A binder for this site on serine acetyltransferase from Bradyrhizobium faces a mixed chemical problem. Arginines lie among acidic residues and glycine-rich loops, so a charge that suits one neighbour may repel the next, and a side chain must also fit against exposed backbone. The binder here is a nanobody. All structures and outcomes are model predictions, and experiments could tell a different story.

Target sequence: MREKMFLVNLRRELRRNRSIRVKVFIAGFRLTNFFFEFDKTRVLYALSNCIYKTVCFFFKIDILARTRIGWGLRIFHPFCICIHPDVRIGDDCILRHGVTLGNKGESSSAVPSVGNGVEFGCYAVVFGGVSIPDGARVRALSLTTESERSKVAIDVNVRDACDLDRESLCGFDRP

Starting nanobody: QVQLVESGGGLVQPGRSLRLSCAASGYDFELDSFAWYRQAPGKQRELVASISSRGYTYYADSVKGRFTISRDNGKNTVYLQMNSLKPEDTAVYYCNVDFSDYWGQGTQVTVSS

The two are predicted to dock like this:
Amino acid sequence: MREKMFLVNLRRELRRNRSIRVKVFIAGFRLTNFFFEFDKTRVLYALSNCIYKTVCFFFKIDILARTRIGWGLRIFHPFCICIHPDVRIGDDCILRHGVTLGNKGESSSAVPSVGNGVEFGCYAVVFGGVSIPDGARVRALSLTTESERSKVAIDVNVRDACDLDRESLCGFDRP
Amino acid sequence: QVQLVESGGGLVQPGRSLRLSCAASGYDFELDSFAWYRQAPGKQRELVASISSRGYTYYADSVKGRFTISRDNGKNTVYLQMNSLKPEDTAVYYCNVDFSDYWGQGTQVTVSS
Repeated sequence: MREKMFLVNLRRELRRNRSIRVKVFIAGFRLTNFFFEFDKTRVLYALSNCIYKTVCFFFKIDILARTRIGWGLRIFHPFCICIHPDVRIGDDCILRHGVTLGNKGESSSAVPSVGNGVEFGCYAVVFGGVSIPDGARVRALSLTTESERSKVAIDVNVRDACDLDRESLCGFDRP
Repeated sequence: QVQLVESGGGLVQPGRSLRLSCAASGYDFELDSFAWYRQAPGKQRELVASISSRGYTYYADSVKGRFTISRDNGKNTVYLQMNSLKPEDTAVYYCNVDFSDYWGQGTQVTVSS
């Protein structure tokens, strides 16, 4: 049944996150997301969402409860994470603090699509209709946009054409 | 918290196989994600393969079809099966957990005739 699978998935996901603050966020997000999908009266959703929004306010997290995020989410530091509600994120992803996934705010409403097992470094930013493949590791302080034609910022300098050793895409290793 | 020990490297001829192991002493190994990286002399470290907690895998294009990443949660060990080895695969191979700053010592793989 859907309720039993929800509890199994939630228990596993909570075990993957050690911080109490992260567990509070995840429980709030998953419960409110479940009621968004299945509570026909909207009463339980409304109550849960009120609590969830309060938690998000204090943690400085901007993720609507309706956002489609696969199970097994891991968050190391639950603050300053902003995800456009139309973004889709697969299973087993890691979000570090400062991650931003959204549209570019121009006349385009396109948002990122994120595969399974993707890991984001802190303050990684992805704007626009970019597809991030399964297992990708998005570098900390990186910016990925459509203007690079479906380019994905995979861990460090896997691009000799870009020469990121001393480049200041985000300036991580520059003294 | 997590300690990573790579092993299984060595000198082999082109076309042969090796299996690398990464023994992880860690809390809740089954919930962690792992990856193999490699670094050839004079080059930057590059992602080779990764495996998520639920078993979703990724492979760099240069090794796809030849290398297989796997995990054994009972033994807290991650493996990299490297088949059809080429001289280009010569590097120090590193195990990594959860895209973290924690790195093992690495194990040298040399493919040469």

Numbering runs sequentially along each chain, not by an antibody scheme. Each trial modifies the incumbent, the best design so far, and is compared with it. Substitutions are always in the binder.

What do Y27R in CDR1 and Y58D in CDR2 do together?

Result: The variant scores below the starting design, which remains the incumbent. Tyr27 rests against target Arg18, and Tyr58 against target Asp134 and Gly135. Each replacement could put like charges together, but the variant has no reliable pose in which to check this.

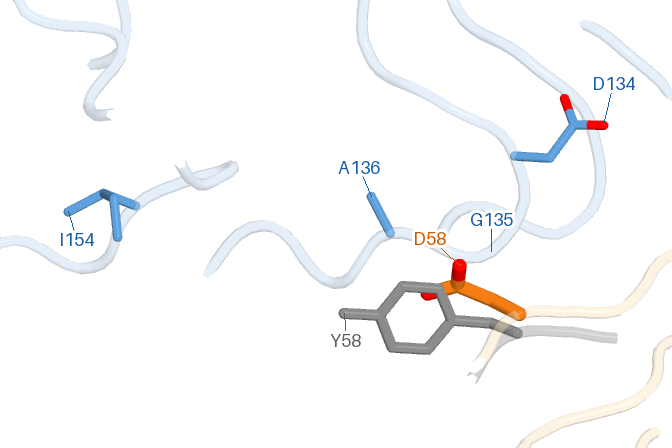
Y58D near target Asp134 and Gly135, with the old side chain gray, the new one orange and target residues blue. Each close-up shows one of several predicted models, with close polar atoms joined by dashes; the text counts only contacts that most of the models share.

How does F99I in CDR3 fare?

Result: The modelled interaction gets much stronger, and Ile99 is carried forward. Like Phe99, it makes backbone hydrogen bonds to target Arg96 and Glu119 and lies against Glu119 and Arg137, but it also reaches Phe120. The pose shifts: binder Leu31 trades target Arg12 and Arg15 for Arg74, and binder Ser33 bonds to target Glu119. The compact, branched side chain may let the nanobody seat better.

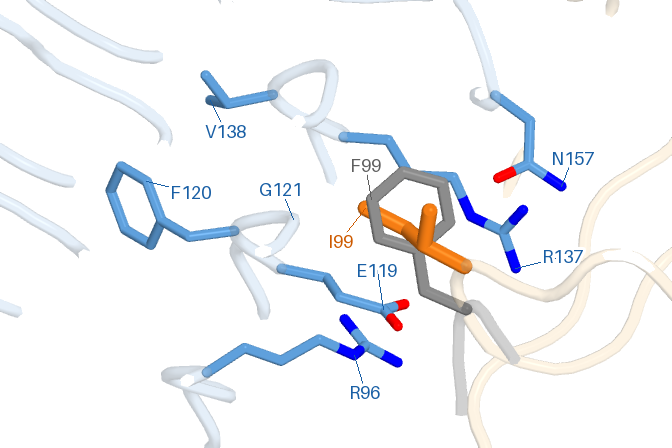
F99I among target Arg96, Glu119, Phe120 and Arg137.

What follows from D32S in CDR1 with S100D and D101E in CDR3?

Result: The combination is predicted to be helpful, and all three join the incumbent. Ser32 gives up the salt bridge from Asp32 to target Arg74. Position 100, previously without a steady partner, now grazes target Arg139 and Ala140, while position 101 has no steady partner before or after. These contacts do not explain the gain.

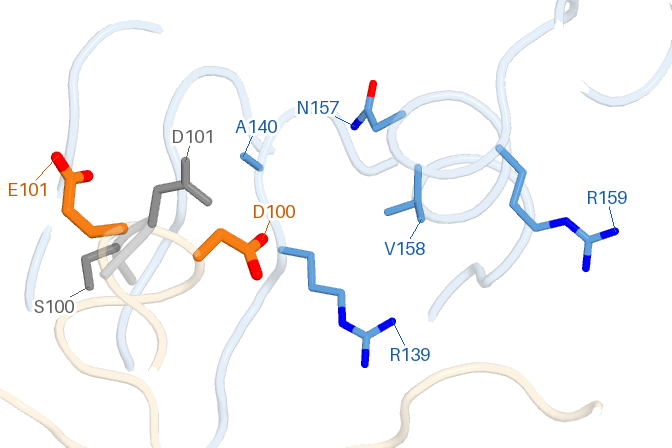
D101E and S100D near target Arg139 and Ala140.

What happens with I99D?

Result: This variant scores far below the incumbent. Asp99 forms a salt bridge with target Arg137, but loses the backbone bond to target Glu119 and the packing of Ile99 against Glu119, Gly121 and Arg137 through Arg139. An ion pair apparently cannot replace that fit, especially with an acidic neighbour so close.

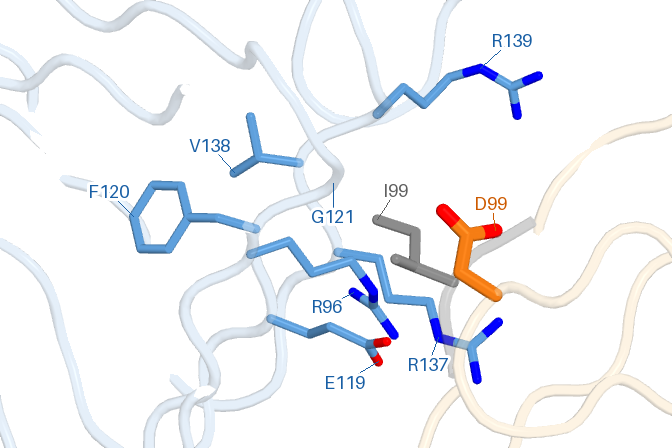
I99D beside target Glu119, Gly121 and Arg137.

How does the interface respond to D98R in CDR3?

Result: The modelled interaction gets much weaker. Asp98 sits against target Phe76 and near the like charge of Glu119, so reversing its charge looks attractive. Yet the nanobody adopts a different pose, with Arg98 only brushing target Gly117 and Gly135. Nearby target arginines may disfavor a long cation.

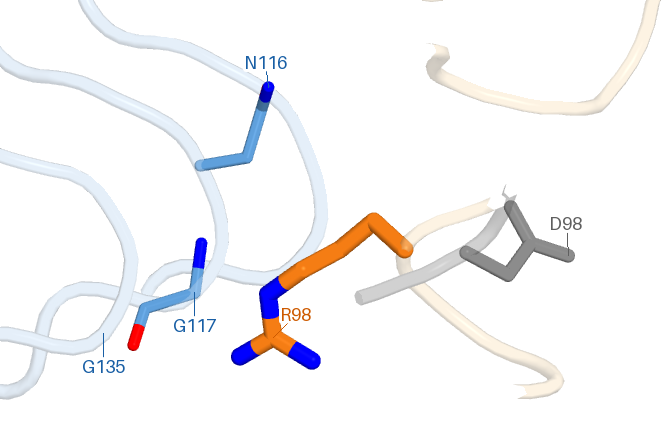
D98R near target Gly117 and Gly135, with the old binder laid onto the new pose.

What comes of L31Y and S33Q in CDR1 with Y56N in CDR2?

Result: The set is predicted to be harmful. Tyr31 adds contact with target Arg15 but lacks the backbone bond from Leu31 to target Arg74. Gln33 gains bonds to the backbone of target Gly117 and Gly135, losing the one from Ser33 to Glu119. Asn56 keeps target Asn116 and reaches Asp134, but releases Asp92 and Gly117. The new contacts seem not to repay the losses.

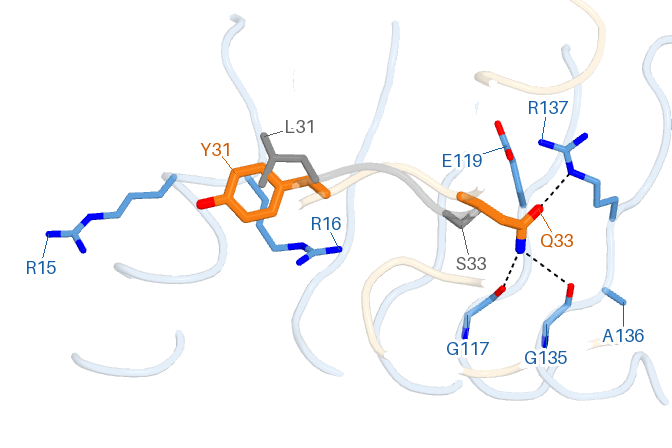
S33Q and L31Y with target Arg15, Arg16, Glu119 and Arg137.

Where do A35L in CDR1 and S50D and Y56I in CDR2 leave the design?

Result: It falls far below the incumbent in the predictions. Ala35 and Ser50 both touch target Arg137, Ser50 bonds to the backbone of target Gly135, and Tyr56 covers target Asp92, Asn116 and Gly117. Crowding around Arg137 is plausible, but no dependable pose emerges to show it.

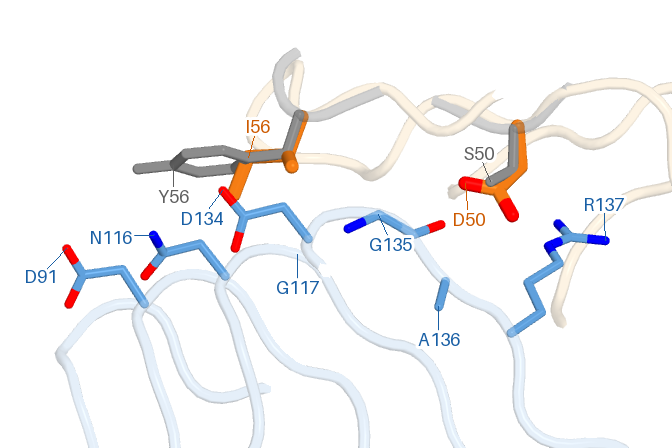
Y56I and S50D near target Asn116, Gly135 and Arg137, with the variant laid onto the earlier pose.

What is the effect of Y56H, Y58H and I99Y?

Result: Predicted binding weakens greatly, and the pose is uncertain. Histidine offers less surface than Tyr56 or Tyr58, the latter lying along target Pro133, Gly135 and Ala136. Tyr99 also restores a ring where isoleucine outperforms phenylalanine. Any of these could contribute.

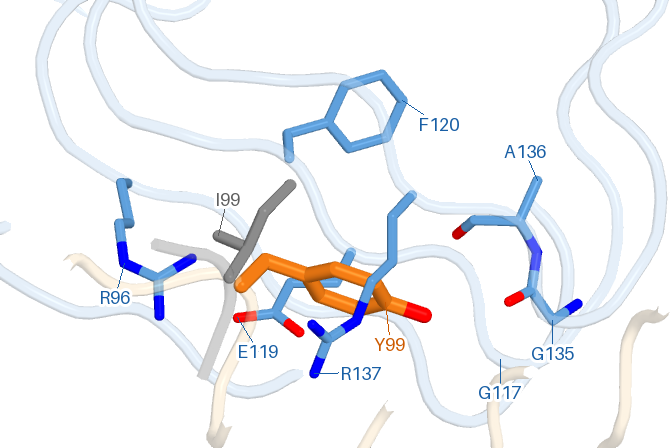
I99Y near target Glu119 and Arg137, with the variant laid onto the earlier pose.

How do S50I and I99L fare as a pair?

Result: The pair is predicted to be very harmful, and the model cannot place the variant reliably. Ile50 lacks the hydroxyl that bonds to target Gly135, while Leu99 moves the branch of the side chain facing target Glu119 and Arg137. Leucine alone goes untested.

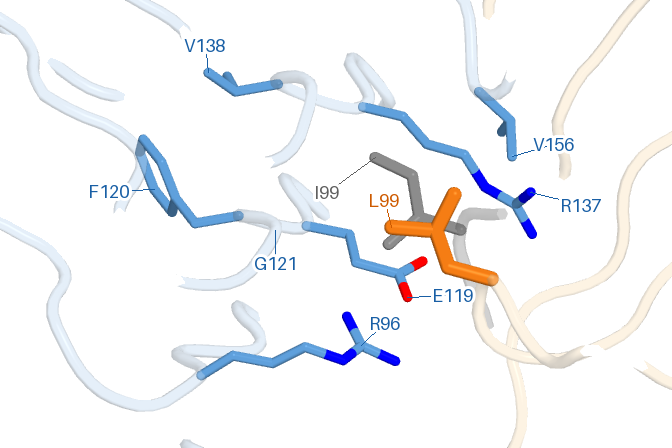
I99L near target Glu119, Gly121 and Arg137.

What do R54K and Y58T in CDR2 do alongside N96E in CDR3?

Result: The variant scores far below the incumbent. Glu96 turns a hydrogen bond to target Arg137 into a salt bridge. However, Lys54 loses the backbone bond to target Asp92, binder Ser52 and Ser53 also lose their bonds to it, and Thr58 retains only target Gly135. Loosening CDR2 probably outweighs the added charge pairing.

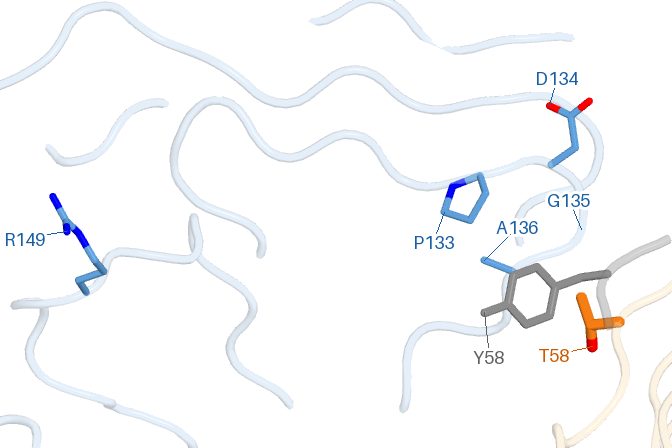
Y58T beside target Pro133, Gly135 and Ala136.

What about D28N and L31I, both in CDR1?

Result: The modelled interaction gets stronger, and both enter the incumbent. Asn28 drops the salt bridge from Asp28 to target Arg18. Ile31, like Leu31, nestles against target Arg16 and Arg74 and keeps the backbone bond to Arg74. The contacts reveal no cause for the improvement, and neither substitution can be credited alone.

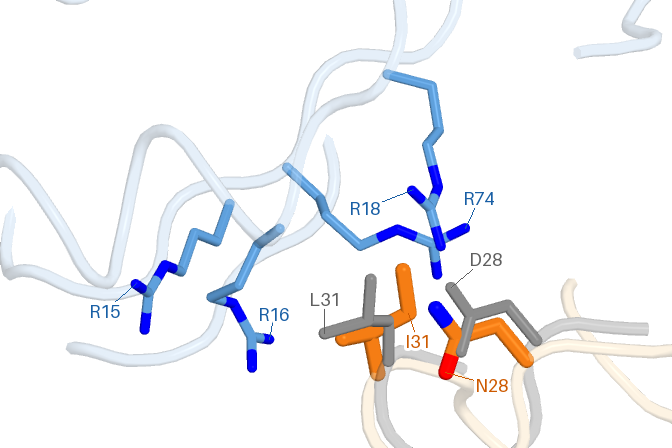
L31I and D28N near target Arg16, Arg18 and Arg74.

What does D100Y do on its own?

Result: It is predicted to be harmful. Asp100 touches target Cys170, whereas Tyr100 lies against target Arg96, Cys122 and Ala140. The broader contact brings no benefit, perhaps because negative charge suits these arginine-rich surroundings.

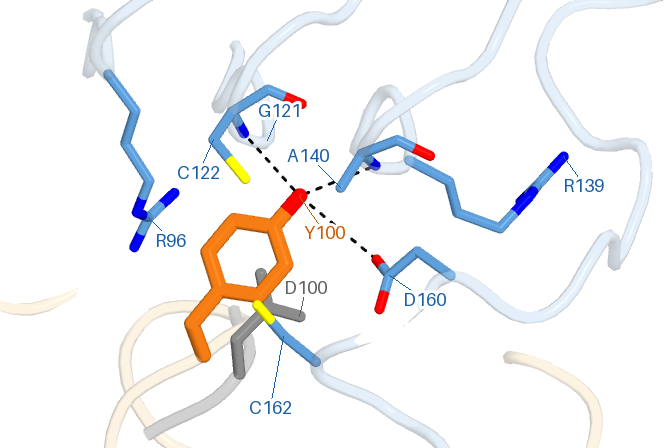
D100Y near target Arg96, Cys122 and Ala140.

How does the design take I31T, Y56F and, in CDR3, Y102I?

Result: Its modelled interaction becomes far weaker. Thr31 keeps the backbone bond to target Arg74 but no longer packs against it. Phe56 has the same neighbours as Tyr56 despite losing the hydroxyl, and position 102 has no steady partner either way. These modest differences leave the size of the drop unexplained.

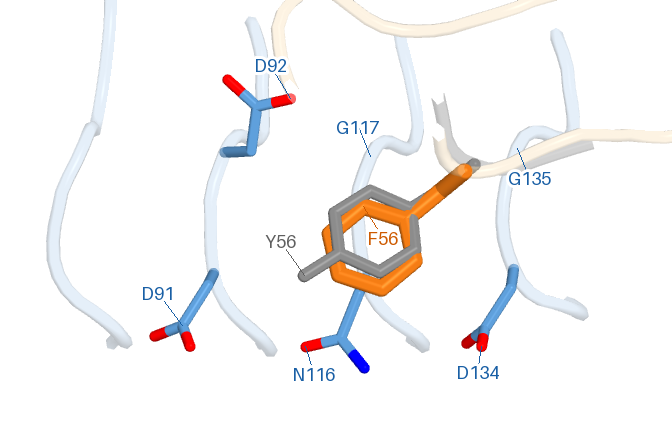
Y56F beside target Asp92, Asn116, Gly117 and Asp134.

What happens when I31R, I99R and D100Q come together?

Result: The variant scores far below the incumbent, with no trustworthy pose. Ile31 lies against target Arg16 and Arg74, and Ile99 against target Arg137, so repulsion of the new arginines is a reasonable guess. Gln100 removes a negative charge as well.

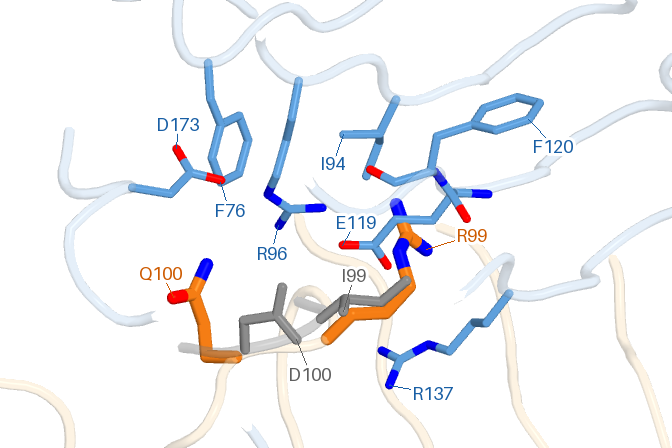
I99R and D100Q near target Arg96, Glu119 and Arg137, with the variant laid onto the earlier pose.

And what of I31D, I99A and D100Y?

Result: These are predicted to be very harmful together. The pose shifts, Asp31 merely skims target Arg15, Arg16 and Arg74, and Ala99 keeps only target Arg137. Tyr100 bonds to the backbone of target Gly121 and Val138, apparently too little to offset losing both isoleucines.

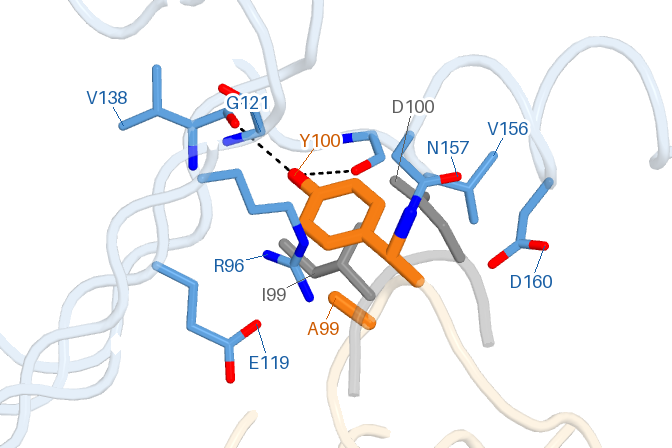
D100Y and I99A near target Arg96, Gly121 and Val138.

How does CDR1 respond to N28E, S33D and A35F?

Result: The modelled interaction gets much weaker. In a shifted pose, Glu28 pairs with target Arg15, and Asp33 with target Arg16 and Arg74. But Asp33 approaches the like charge of target Asp92 and abandons the bonds from Ser33 to target Glu119 and Arg137, while Phe35 hardly reaches Arg137. The salt bridges seem to come at the expense of the central network.

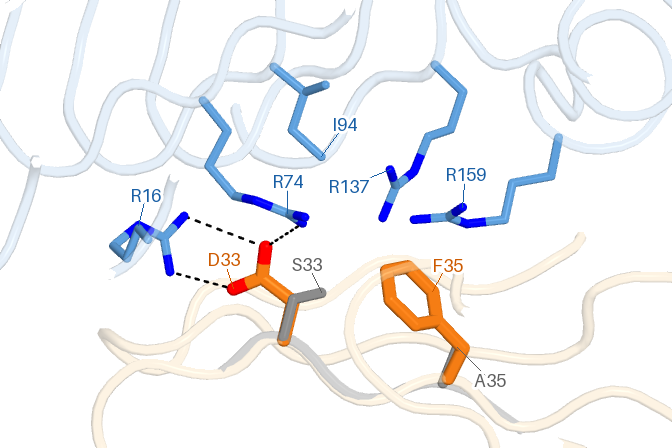
S33D and A35F with target Arg16, Arg74 and Arg137, with the old binder laid onto the new pose.

What do Y56D and N96A bring?

Result: A large predicted loss follows, and the pose is unresolved. Asp56 would put an acid where the tyrosine meets target Asp92 and Asp134. Ala96 cannot make the side-chain hydrogen bond from Asn96 to target Arg137.

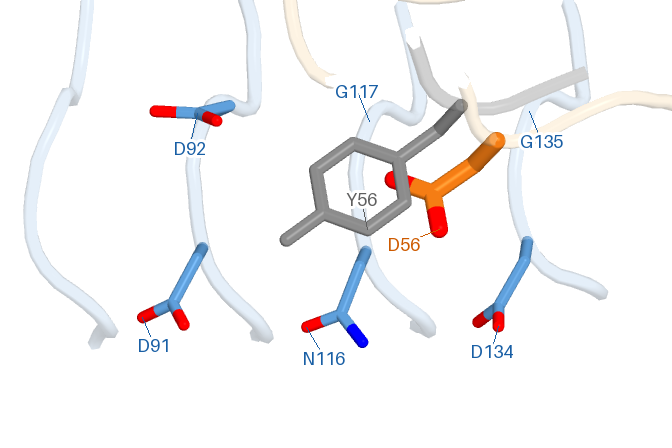
Y56D near target Asp92, Asn116 and Asp134.

How do S52E, R54H and Y56R in CDR2 fare?

Result: The variant scores far below the incumbent and has no convincing pose. Ser52, Arg54 and Tyr56 all engage target Asp92, the first two through hydrogen bonds. Glu52 could repel that acid, though the three effects cannot be separated.

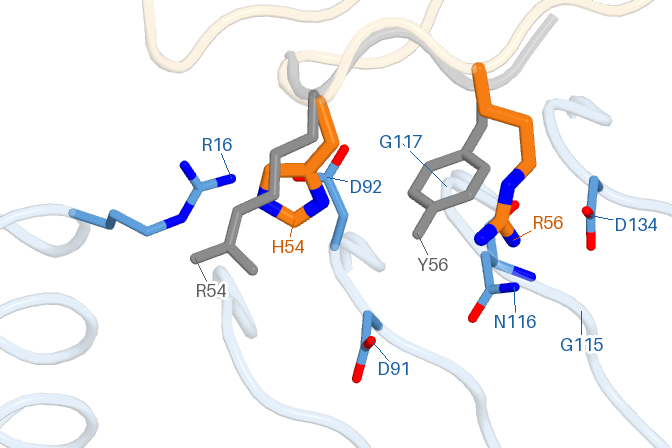
Y56R and R54H near target Arg16, Asp92 and Asp134, with the variant laid onto the earlier pose.

The best design overall carries D28N, L31I, D32S, F99I, S100D and D101E. It scores far above the start, with a confidently predicted interface.

Final nanobody: QVQLVESGGGLVQPGRSLRLSCAASGYNFEISSFAWYRQAPGKQRELVASISSRGYTYYADSVKGRFTISRDNGKNTVYLQMNSLKPEDTAVYYCNVDIDEYWGQGTQVTVSS

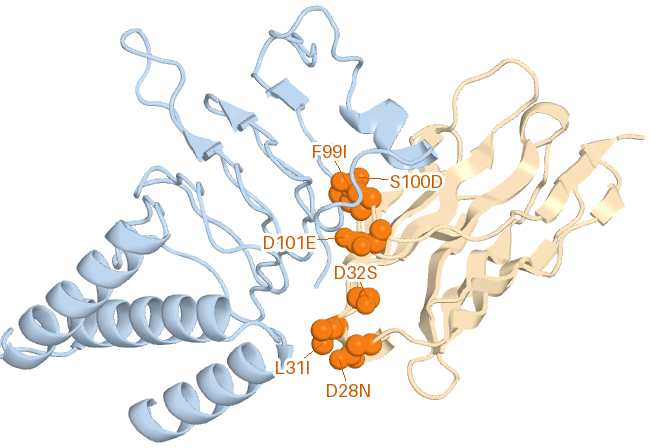
The final complex, with the target pale blue, the binder pale orange and side chains that differ from the start as orange spheres.

The predictions favor compact nonpolar side chains at two binder positions: Ile99 against target Glu119, Gly121 and Arg137, the best-supported choice, and Ile31 against target Arg16 and Arg74. Around target Arg137, they favor small Ser33, Ala35 and Ser50, with hydrogen bonds from Tyr37 and Asn96. In CDR2, the preferred design holds target Asp92 with Ser52, Ser53 and the backbone of Arg54, and lays Tyr56 and Tyr58 over the target's glycine-containing loops. Much of this evidence comes from grouped substitutions, so it supports the pattern more firmly than any one residue.

Aspartate is favored over arginine at binder position 98 and over tyrosine at 100. Avoid an acid or aromatic ring at 99, and be wary of enlarging the small residues or replacing the CDR2 tyrosines. Above all, the predictions discourage adding salt bridges at the cost of close packing and backbone hydrogen bonds.